# Design review: an antibody Fv against a plant transmembrane protein 256 homolog

The binder covers a polar surface on the transmembrane protein 256 homolog from Magnoliopsida, where a loop leads into a helix and a second stretch of the chain lies alongside. No binding was measured, and every structure and outcome here comes from computational prediction.

Target sequence: MGNCVRSNLRDLGGRRSMDPRIWHKVAAVSGMAALGLGTYGAHVFKPENPSYKQVWQTASLYHLVHTAALVSAPSTKYPNIFGGLLTAGIVAFSGTCYMVALREDRKFSTLAPFGGFAFIAAWTTLLF

Starting Fv: VH: QVQLQQSGAELVKPGASVKISCKASGVSLDEFVMNWVKQRPGKGLEWIGQISFRKNRINYNGKFKGKATLTADKSSSTAYMQLSSLSSEDSAVYFCARIDVYDDKGGMQYWGQGTSVTVSS VL: DIQMTQTTSSLSASLGDRVTISCRASQDVTKFLNWYQQKPDGTVKLLIYYASKLASGVPSRFSGSGSGTDYSLTISNLEQEDIATYFCQQDYDNPLTFGGGTKLEIK

Folding the sequences together gives this model.
Amino acid sequence: MGNCVRSNLRDLGGRRSMDPRIWHKVAAVSGMAALGLGTYGAHVFKPENPSYKQVWQTASLYHLVHTAALVSAPSTKYPNIFGGLLTAGIVAFSGTCYMVALREDRKFSTLAPFGGFAFIAAWTTLLF
Amino acid sequence: QVQLQQSGAELVKPGASVKISCKASGVSLDEFVMNWVKQRPGKGLEWIGQISFRKNRINYNGKFKGKATLTADKSSSTAYMQLSSLSSEDSAVYFCARIDVYDDKGGMQYWGQGTSVTVSS
Amino acid sequence: DIQMTQTTSSLSASLGDRVTISCRASQDVTKFLNWYQQKPDGTVKLLIYYASKLASGVPSRFSGSGSGTDYSLTISNLEQEDIATYFCQQDYDNPLTFGGGTKLEIK
């Protein structure tokens, strides 16, 4: 009885429920973007102040690491919270750091701490 | 060979303004970022600001906002710094110095000879 | 603002000596640290950039080292022409800031 109910409810919902494996697709897009941006940073990006290459490298590192974590989101207890927070962190932290590096102006870094907190919140959900 | 030639010494009265020039020979202003540095005896070196022509950007040290104004003339390859509302604290030697933007090297690679500004009371 | 500290304001050494000049930053500058030489006539020259890289035309007896907040400039085999004041400077973040300088004299 329980096996039949689980099997049938999975397939027969009247509206598509959010499949947690959407986070694999998000990770795939983010991963391709991270590789493209990493290649740009390595070969094309030439800032006037060389310290902004380091900012770009930090953005790229956090982008890749948290993209890899996104691959695991469907296997977590709270896949949409974990995946959503990681994605928000990538956009806010790495996106801001890429912008800071391109503009060569650390005043554009105001959103980076919020991205960092989103990452911390994401990892914290794995404790529960 | 790149040389930075600054304008000559200035003796000025309190409240006046002065404009210091820095001519870059051998390169276009688009190829570097021009920095300005103040040196008072006993106070060391202070960065005033920088002007980037390629990025169309000027960055000031907050301590010098309202005091210094950075400009340049591409046709003469000359950068300028104007100091306004002069006081005795503005008596110093002022340097221009450039950062080359075509390689990954750092630091202010070429310096002008310095311009002495003396504010007499 | 990042404060750069050179605690030794003056240093005396003999010709041929190995001399080390220290510089401390108030925060991690991740090797974005430069060294300049100012001769007594007032002329300024870049010696070292990115903590340890030798600028063009600078003799190999000059070297730089350090990371994080602590950096040093070393002059091996001191020569008469090395009489100058030496400044560290960070280019990690604006405003760019200099150390107070270390004046090197011959005993």
């Amino acid at each position: 009885m329980g096996n039949c109910v689980r099997s049938n409810l999975r397939d027969l919902g009247g509206r598509r429920s959010m499949d947690p494996r959407i986070w694999h697709k998000v990770a795939a897009v983010s991963g391709m973007a991270a590789l493209g941006l990493g290649t740009y940073g390595a070969h094309v990006f030439k800032p006037e102040n060389p310290s902004y290459k380091q900012v770009w490298q930090t953005a790229s590192l956090y982008h890749l690491v948290h993209t890899a974590a996104l691959v695991s989101a469907p296997s977590t207890k709270y896949p949409n919270i974990f995946g959503g927070l990681l994605t928000a962190g990538i956009v806010a932290f790495s996106g801001t750091c890429y912008m800071v590096a391109l503009r060569e102006d650390r005043k554009f870094s105001t959103l980076a701490p919020f991205g960092g907190f989103a990452f911390i919140a994401a990892w914290t959900t794995l404790l529960f | 060979q790149v040389q930075l030639q600054q304008s000559g010494a200035e003796l000025v009265k309190p409240g006046a303004s002065v404009k210091i020039s820095c001519k870059a020979s051998g390169v276009s202003l688009d190829e570097f970022v021009m920095n300005w540095v103040k040196q008072r005896p006993g106070k060391g070196l202070e960065w005033i600001g920088q002007i980037s022509f390629r990025k169309n950007r000027i960055n000031y040290n907050g301590k010098f906002k309202g005091k210094a104004t950075l400009t340049a003339d591409k046709s003469s390859s000359t950068a300028y710094m104007q100091l306004s509302s002069l006081s005795s604290e503005d008596s110093a030697v002022y340097f221009c110095a450039r950062i080359d933007v075509y390689d990954d090297k750092g630091g202010m690679q070429y310096w002008g000879q310095g311009t002495s500004v003396t504010v007499s009371s | 603002d990042i404060q750069m500290t050179q605690t030794t304001s003056s240093l005396s050494a003999s010709l041929g000596d190995r001399v080390t000049i220290s510089c401390r930053a108030s925060q991690d500058v991740t090797k974005f640290l430069n060294w300049y030489q100012q001769k007594p006539d007032g002329t300024v020259k870049l010696l070292i950039y990115y903590a340890s890289k030798l600028a063009s035309g600078v003799p190999s007896r000059f070297s730089g080292s350090g990371s994080g907040t602590d950096y040093s400039l070393t002059i091996s085999n001191l020569e008469q022409e090395d009489i100058a004041t030496y400044f560290c400077q960070q280019d990690y973040d604006n405003p760019l800031t200099f150390g107070g300088g270390t004046k090197l004299e011959i005993k």

The prefixes H: and L: mark the binder's heavy and light chains, and unprefixed residues belong to the target. Numbering is sequential along each chain and follows no antibody scheme.

In the starting model, the heavy chain gathers around the target's loop residue E48. H:V33, H:K55 and H:V101 pack against it and H:S52 hydrogen-bonds to it, while H:K55 also forms a salt bridge with E104. On the light chain, L:F32 rests on the helical residues P50, S51 and Q54, and L:T30 hydrogen-bonds to Q54. CDR-L3 makes backbone hydrogen bonds through L:D91 to N49 and through L:Y92 to S51 and R106. Both L:Y92 and L:D93 pack against R106, and L:D93 pairs with its charge.

Each round mutates the best design so far, called the parent sequence.

## Round 1: H:K55R

In the H:K55R variant, the predicted bond with the target is about as strong as in the parent sequence. Like lysine, arginine at this CDR-H2 position lies against E48 and forms a salt bridge with E104. Elsewhere, L:D91 picks up contact with P50. Either long, positive side chain appears to suit this acidic spot, and the lysine stays.

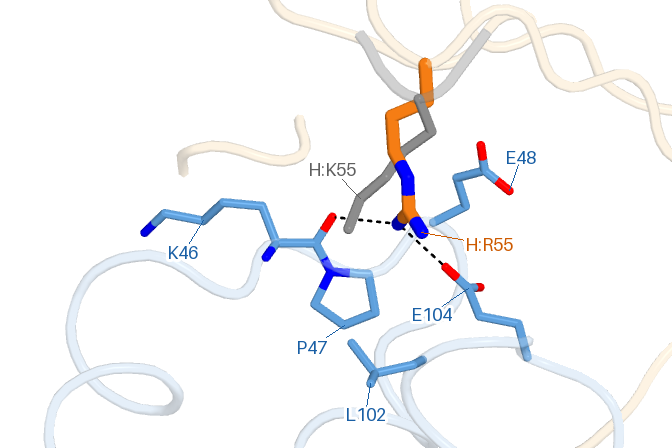
H:K55R near E48 and E104, with the old binder overlaid on the new pose, the old side chain gray, the new one orange and target residues blue. These views use one predicted model apiece and draw its polar contacts as dashes; the discussion ignores those that don't recur across predictions.

## Round 2: H:K105Y and L:Y92G

The modelled grip of the H:K105Y and L:Y92G variant is looser than before. H:K105 in CDR-H3 only grazes P50 in the parent, whereas L:Y92 packs against R106 and makes backbone hydrogen bonds. The variant cannot be placed reliably, so its contacts are unknown. Glycine removes the ring and makes the backbone more flexible, which is the likelier cause, though the pair leaves that unproven. Neither mutation is kept.

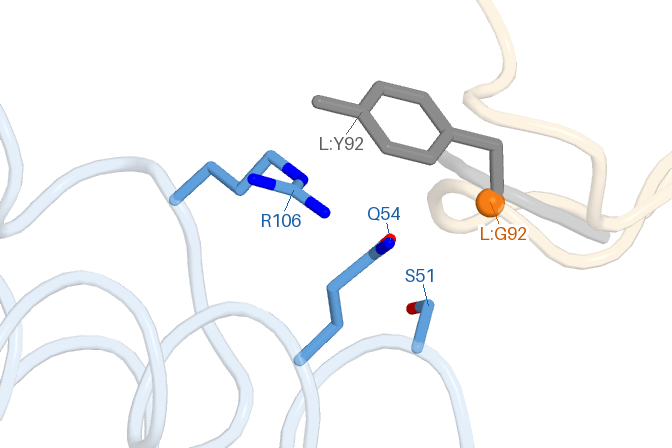
L:Y92G beside target residues S51, Q54 and R106.

## Round 3: H:G106L

H:G106L against the parent sequence is a tie in predicted binding. The CDR-H3 glycine has no lasting contact with the target, while leucine reaches P50. Proline's nonpolar ring is a natural partner for leucine, but the added contact brings no evident benefit, and the glycine remains.

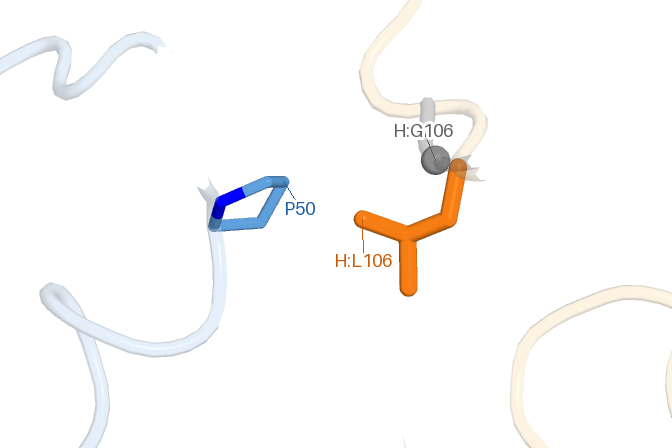
H:G106L and the target's P50.

## Round 4: L:Y92N

When L:Y92N is introduced, predicted binding is weakened, and the model no longer settles on a dependable pose. Asparagine could in principle make the same backbone hydrogen bonds to S51 and R106, but it offers no broad face for the arginine to lie against. This single mutation suggests that the side chain matters in its own right. Tyrosine is retained.

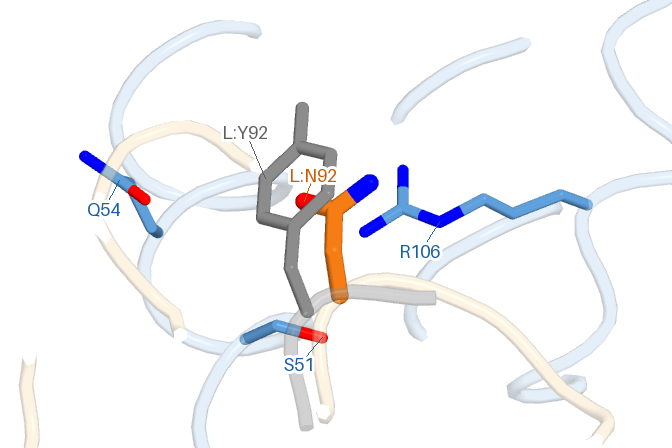
L:Y92N with S51, Q54 and R106 of the target.

## Round 5: L:F32Y and L:D93G

With L:F32Y and L:D93G, the computed bond is weaker than in the parent sequence. The binding geometry becomes uncertain. The first mutation adds a hydroxyl to the CDR-L1 ring that covers P50, S51 and Q54, and the second removes the carboxylate that pairs with R106. Crowding at the helix or loss of the salt bridge could each be responsible, and both mutations are dropped.

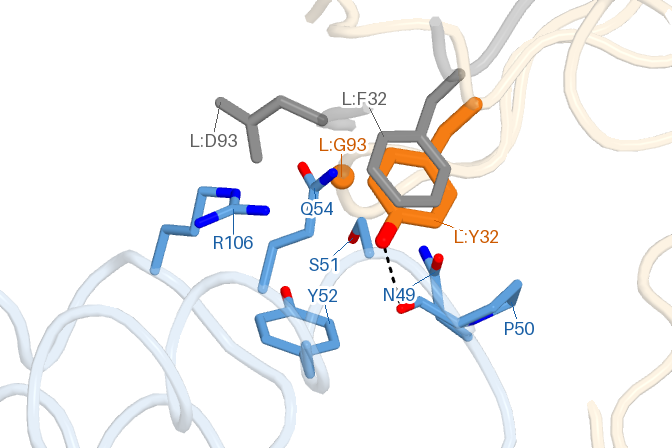
L:F32Y and L:D93G near the target's N49 to Y52, Q54 and R106.

## Round 6: H:I99F and H:V101W

The predicted grip with H:I99F and H:V101W is no tighter or looser than before, although CDR-H3 changes partners. H:I99 only brushes E48, whereas phenylalanine packs on P50. Tryptophan trades the valine's E48 contact for K46, P47, P50 and K53, and hydrogen-bonds to the P47 backbone.

H:E31 also gains a salt bridge with K46, and H:K55 a hydrogen bond to that residue's backbone, but H:S52 loses its bond to E48. The new contacts may simply offset what is given up at E48. The parent is unchanged.

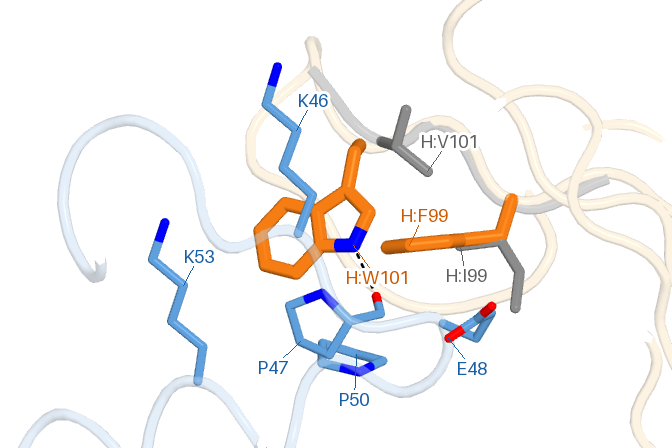
H:I99F and H:V101W among K46, P47, E48, P50 and K53, with the old binder overlaid on the new pose.

## Round 7: H:V101R

Between H:V101R and the parent sequence, predicted binding is about even. Arginine might be expected to pair with E48, but it gives up the valine's packing there and only skims K46. Position 101 seems tolerant of quite different side chains, and arginine is not adopted.

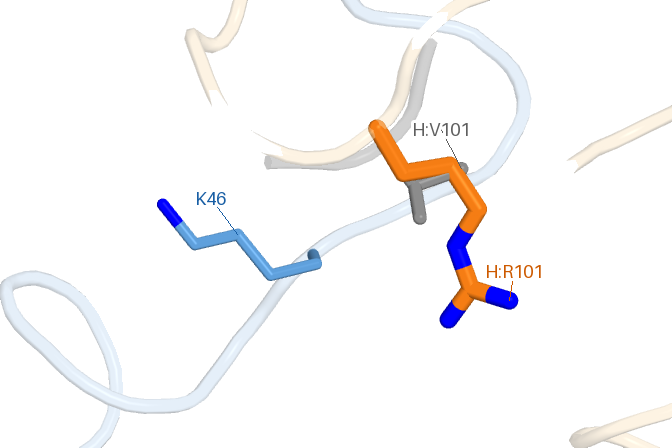
H:V101R near K46, with the old binder superimposed on the new pose.

## Round 8: H:V33L and H:V101T

Introducing H:V33L and H:V101T improves predicted binding. Both positions, in CDR-H1 and CDR-H3 respectively, pack against E48 before and after, so the contacts do not explain the gain. Leucine's extra reach may fit the glutamate's hydrocarbon stem better, and threonine offers a valine-like shape with more polarity near a charge. Neither can be credited alone, and both enter the parent sequence.

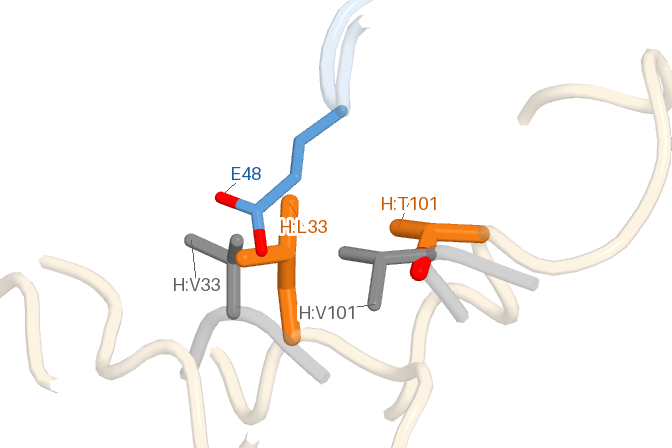
H:V33L and H:V101T around the target's E48.

## Round 9: H:S52D and L:D93W

In the H:S52D and L:D93W variant, the modelled bond is far weaker than in the new parent sequence. No trustworthy pose emerges. Aspartate puts a negative charge where serine hydrogen-bonds to the negative E48, and tryptophan replaces the salt-bridge partner of R106 with neutral bulk. Both plausibly spoil the electrostatic match, in unknown shares, and both are discarded.

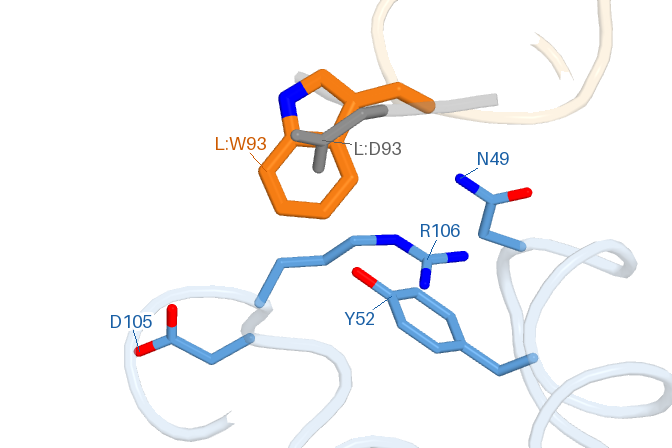
L:D93W near target residues N49, Y52, D105 and R106.

## Round 10: H:L33F and H:R57K

The computed grip with H:L33F and H:R57K is much looser than before. In the current parent, H:L33 packs on E48, and H:R57 in CDR-H2 forms salt bridges with E48 and E104. The variant has no reliable placement. Lysine keeps the charge but may not span the glutamates as arginine's broad tip does, and phenylalanine may crowd E48. Leucine and arginine stay.

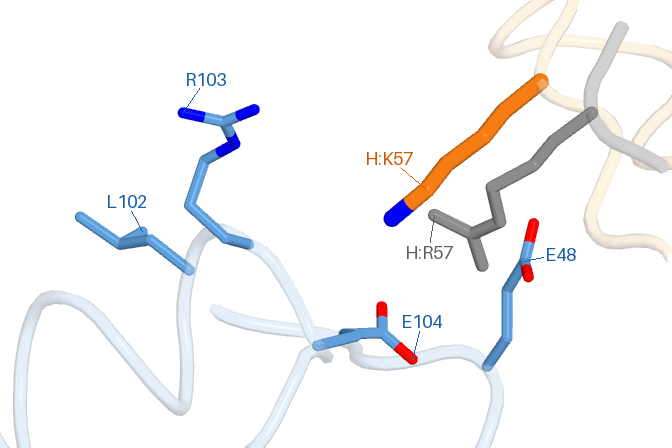
H:R57K beside the target's E48, L102, R103 and E104.

## Round 11: H:K55N and L:Y92W

Comparing H:K55N plus L:Y92W with the parent sequence, the prediction gives a large advantage to the parent. The variant's pose is unresolved. Asparagine lacks the length and charge with which H:K55 reaches E104. Tryptophan is aromatic but bulkier than L:Y92, which in this parent has a further hydrogen bond to R106. Either could account for the loss, and neither is carried forward.

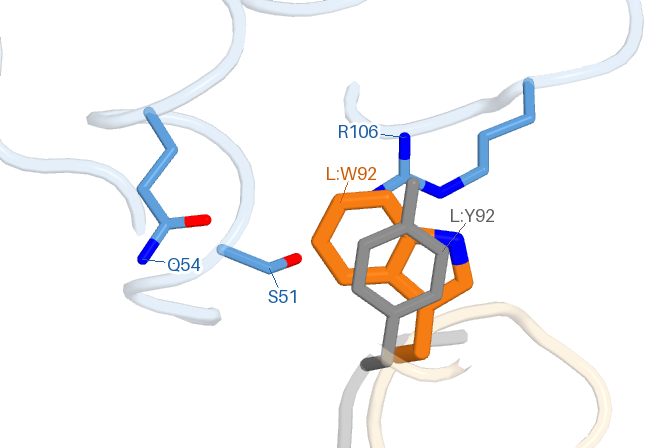
L:Y92W alongside S51, Q54 and R106.

## Round 12: L:Y92D

When L:Y92D is introduced alone, predicted binding is greatly weakened. A carboxylate near R106 looks attractive, yet the model finds no convincing arrangement to replace the tyrosine's packing and hydrogen bonds. As with asparagine, the missing ring is a likely cause, and L:D93 already supplies a countercharge. The mutation is rejected.

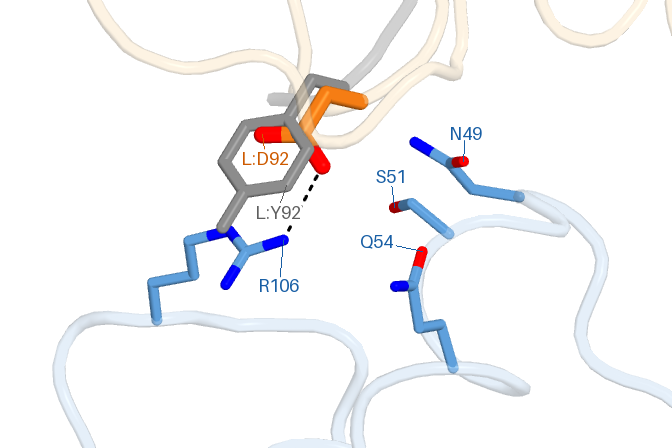
L:Y92D with target residues N49, S51, Q54 and R106.

## Round 13: L:Y92F

In the L:Y92F variant, the bond is predicted to be about as strong as in the parent sequence. Phenylalanine preserves the packing on R106 and the backbone hydrogen bonds to S51 and R106, losing only the hydrogen bond attributable to the hydroxyl. Taken with the asparagine and aspartate results, this points to the ring as the important feature. With nothing gained, tyrosine remains.

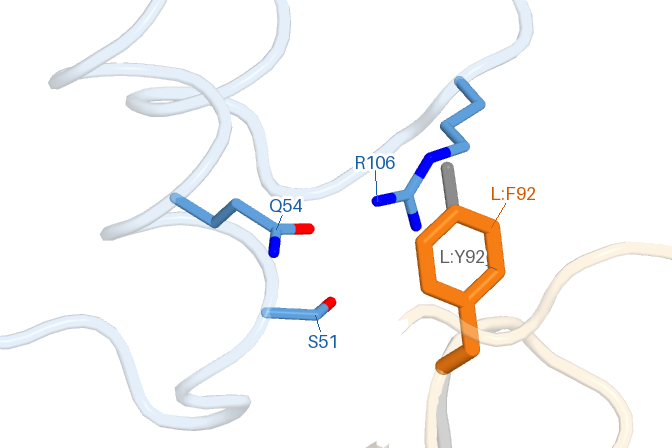
L:Y92F next to S51, Q54 and R106.

## Round 14: H:L33E and L:D91K

The expected grip of the H:L33E and L:D91K variant is far looser than before. Its position on the target is indeterminate. Glutamate places a like charge where leucine packs against E48, and lysine reverses the charge of the residue whose backbone bonds to N49. Repulsion at E48 is a reasonable guess, but the lysine's effect is not isolated. Both are set aside.

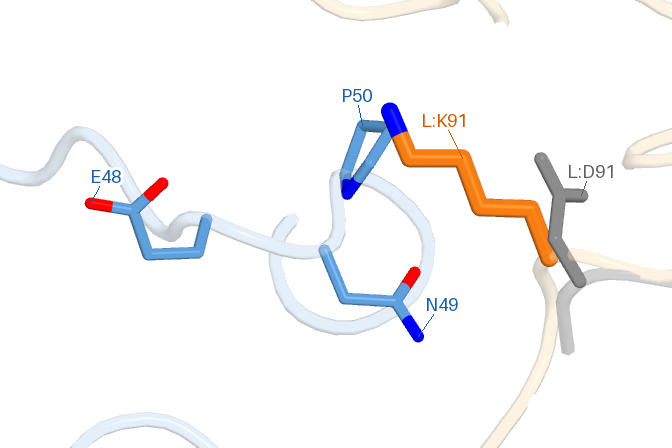
L:D91K near the target's E48, N49 and P50.

## Round 15: H:G107A

H:G107A and the parent sequence come out level in predicted binding. Neither residue at this CDR-H3 position makes sustained contact with the target. H:R57 loses its salt bridge with E104 at no apparent cost, which hints that this pairing is dispensable. The glycine is kept.

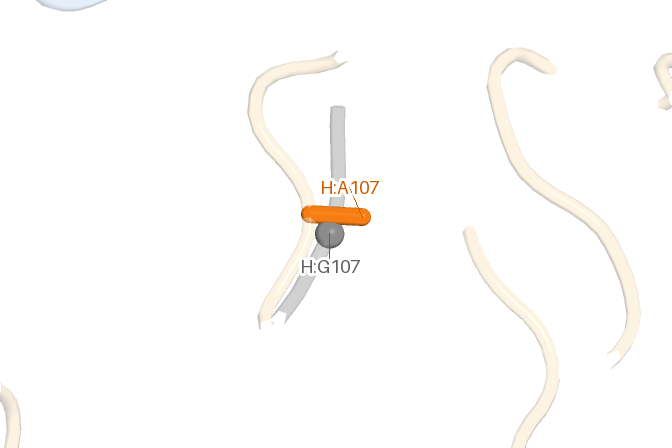
H:G107A, with no target residue close enough to be drawn.

## Round 16: L:D91Y

When L:D91Y is introduced into the parent sequence, predicted binding is greatly improved. Tyrosine keeps the backbone hydrogen bond to N49 and adds packing on P50. Aromatic rings sit well against proline, and the mutation also removes a negative charge near E48. Reaching P50 from CDR-H3 brought no gain in rounds 3 and 6, so the benefit probably depends on this particular geometry, the lost charge, or both. The mutation is kept.

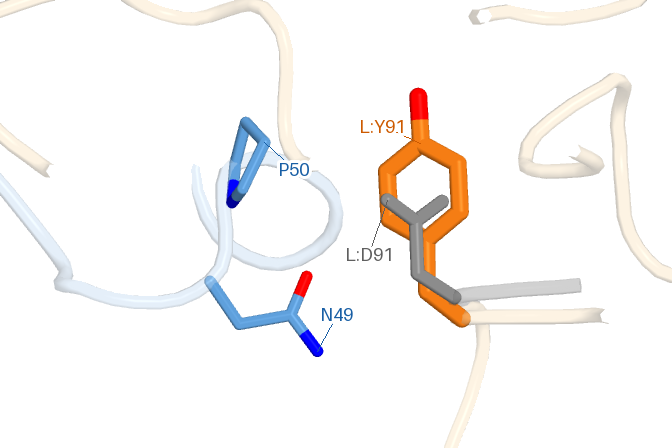
L:D91Y with N49 and P50 of the target.

## The resulting design

The best design carries H:V33L, H:V101T and L:D91Y. It is predicted to bind far better than the starting Fv, although its modelled interface is only moderately confident. In that model, H:Y102 makes a backbone hydrogen bond to K46, and H:K55 still packs on E48 but no longer pairs with E104.

Final Fv: VH: QVQLQQSGAELVKPGASVKISCKASGVSLDEFLMNWVKQRPGKGLEWIGQISFRKNRINYNGKFKGKATLTADKSSSTAYMQLSSLSSEDSAVYFCARIDTYDDKGGMQYWGQGTSVTVSS VL: DIQMTQTTSSLSASLGDRVTISCRASQDVTKFLNWYQQKPDGTVKLLIYYASKLASGVPSRFSGSGSGTDYSLTISNLEQEDIATYFCQQYYDNPLTFGGGTKLEIK

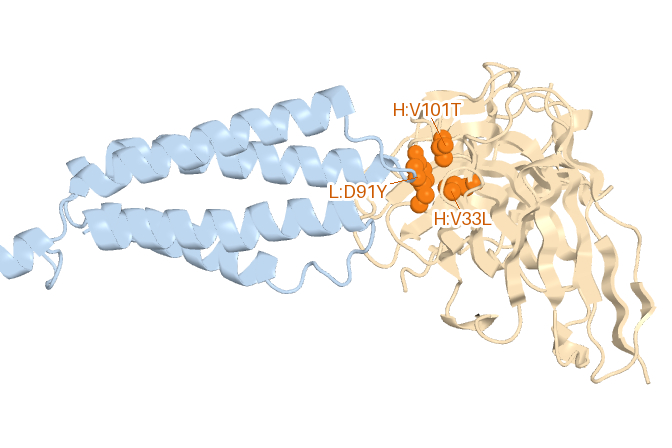
The whole final complex, with the target pale blue, the binder pale orange and side chains that differ from the start as orange spheres.

## What this target wants from a binder

The predictions favor surrounding E48 with modest packing residues and complementary polar groups: leucine at H:33 together with threonine at H:101, serine at H:52, lysine or arginine at H:55, and arginine at H:57, which also reaches E104.

On the light chain they favor aromatic rings. Tyrosine at L:91, against P50, gives the clearest single gain. L:92 suits tyrosine or phenylalanine against R106, with aspartate at L:93 supplying the opposite charge. L:F32 and L:T30 cover the start of the helix, while the CDR-L3 backbone bonds to N49, S51 and R106.

The models argue most directly against small polar residues at L:92. Acids beside E48 and removal of L:D93 also look unfavorable, though that evidence comes only from paired mutations. Extra bulk in CDR-H3 can add contacts, but here it brings no predicted gain in binding.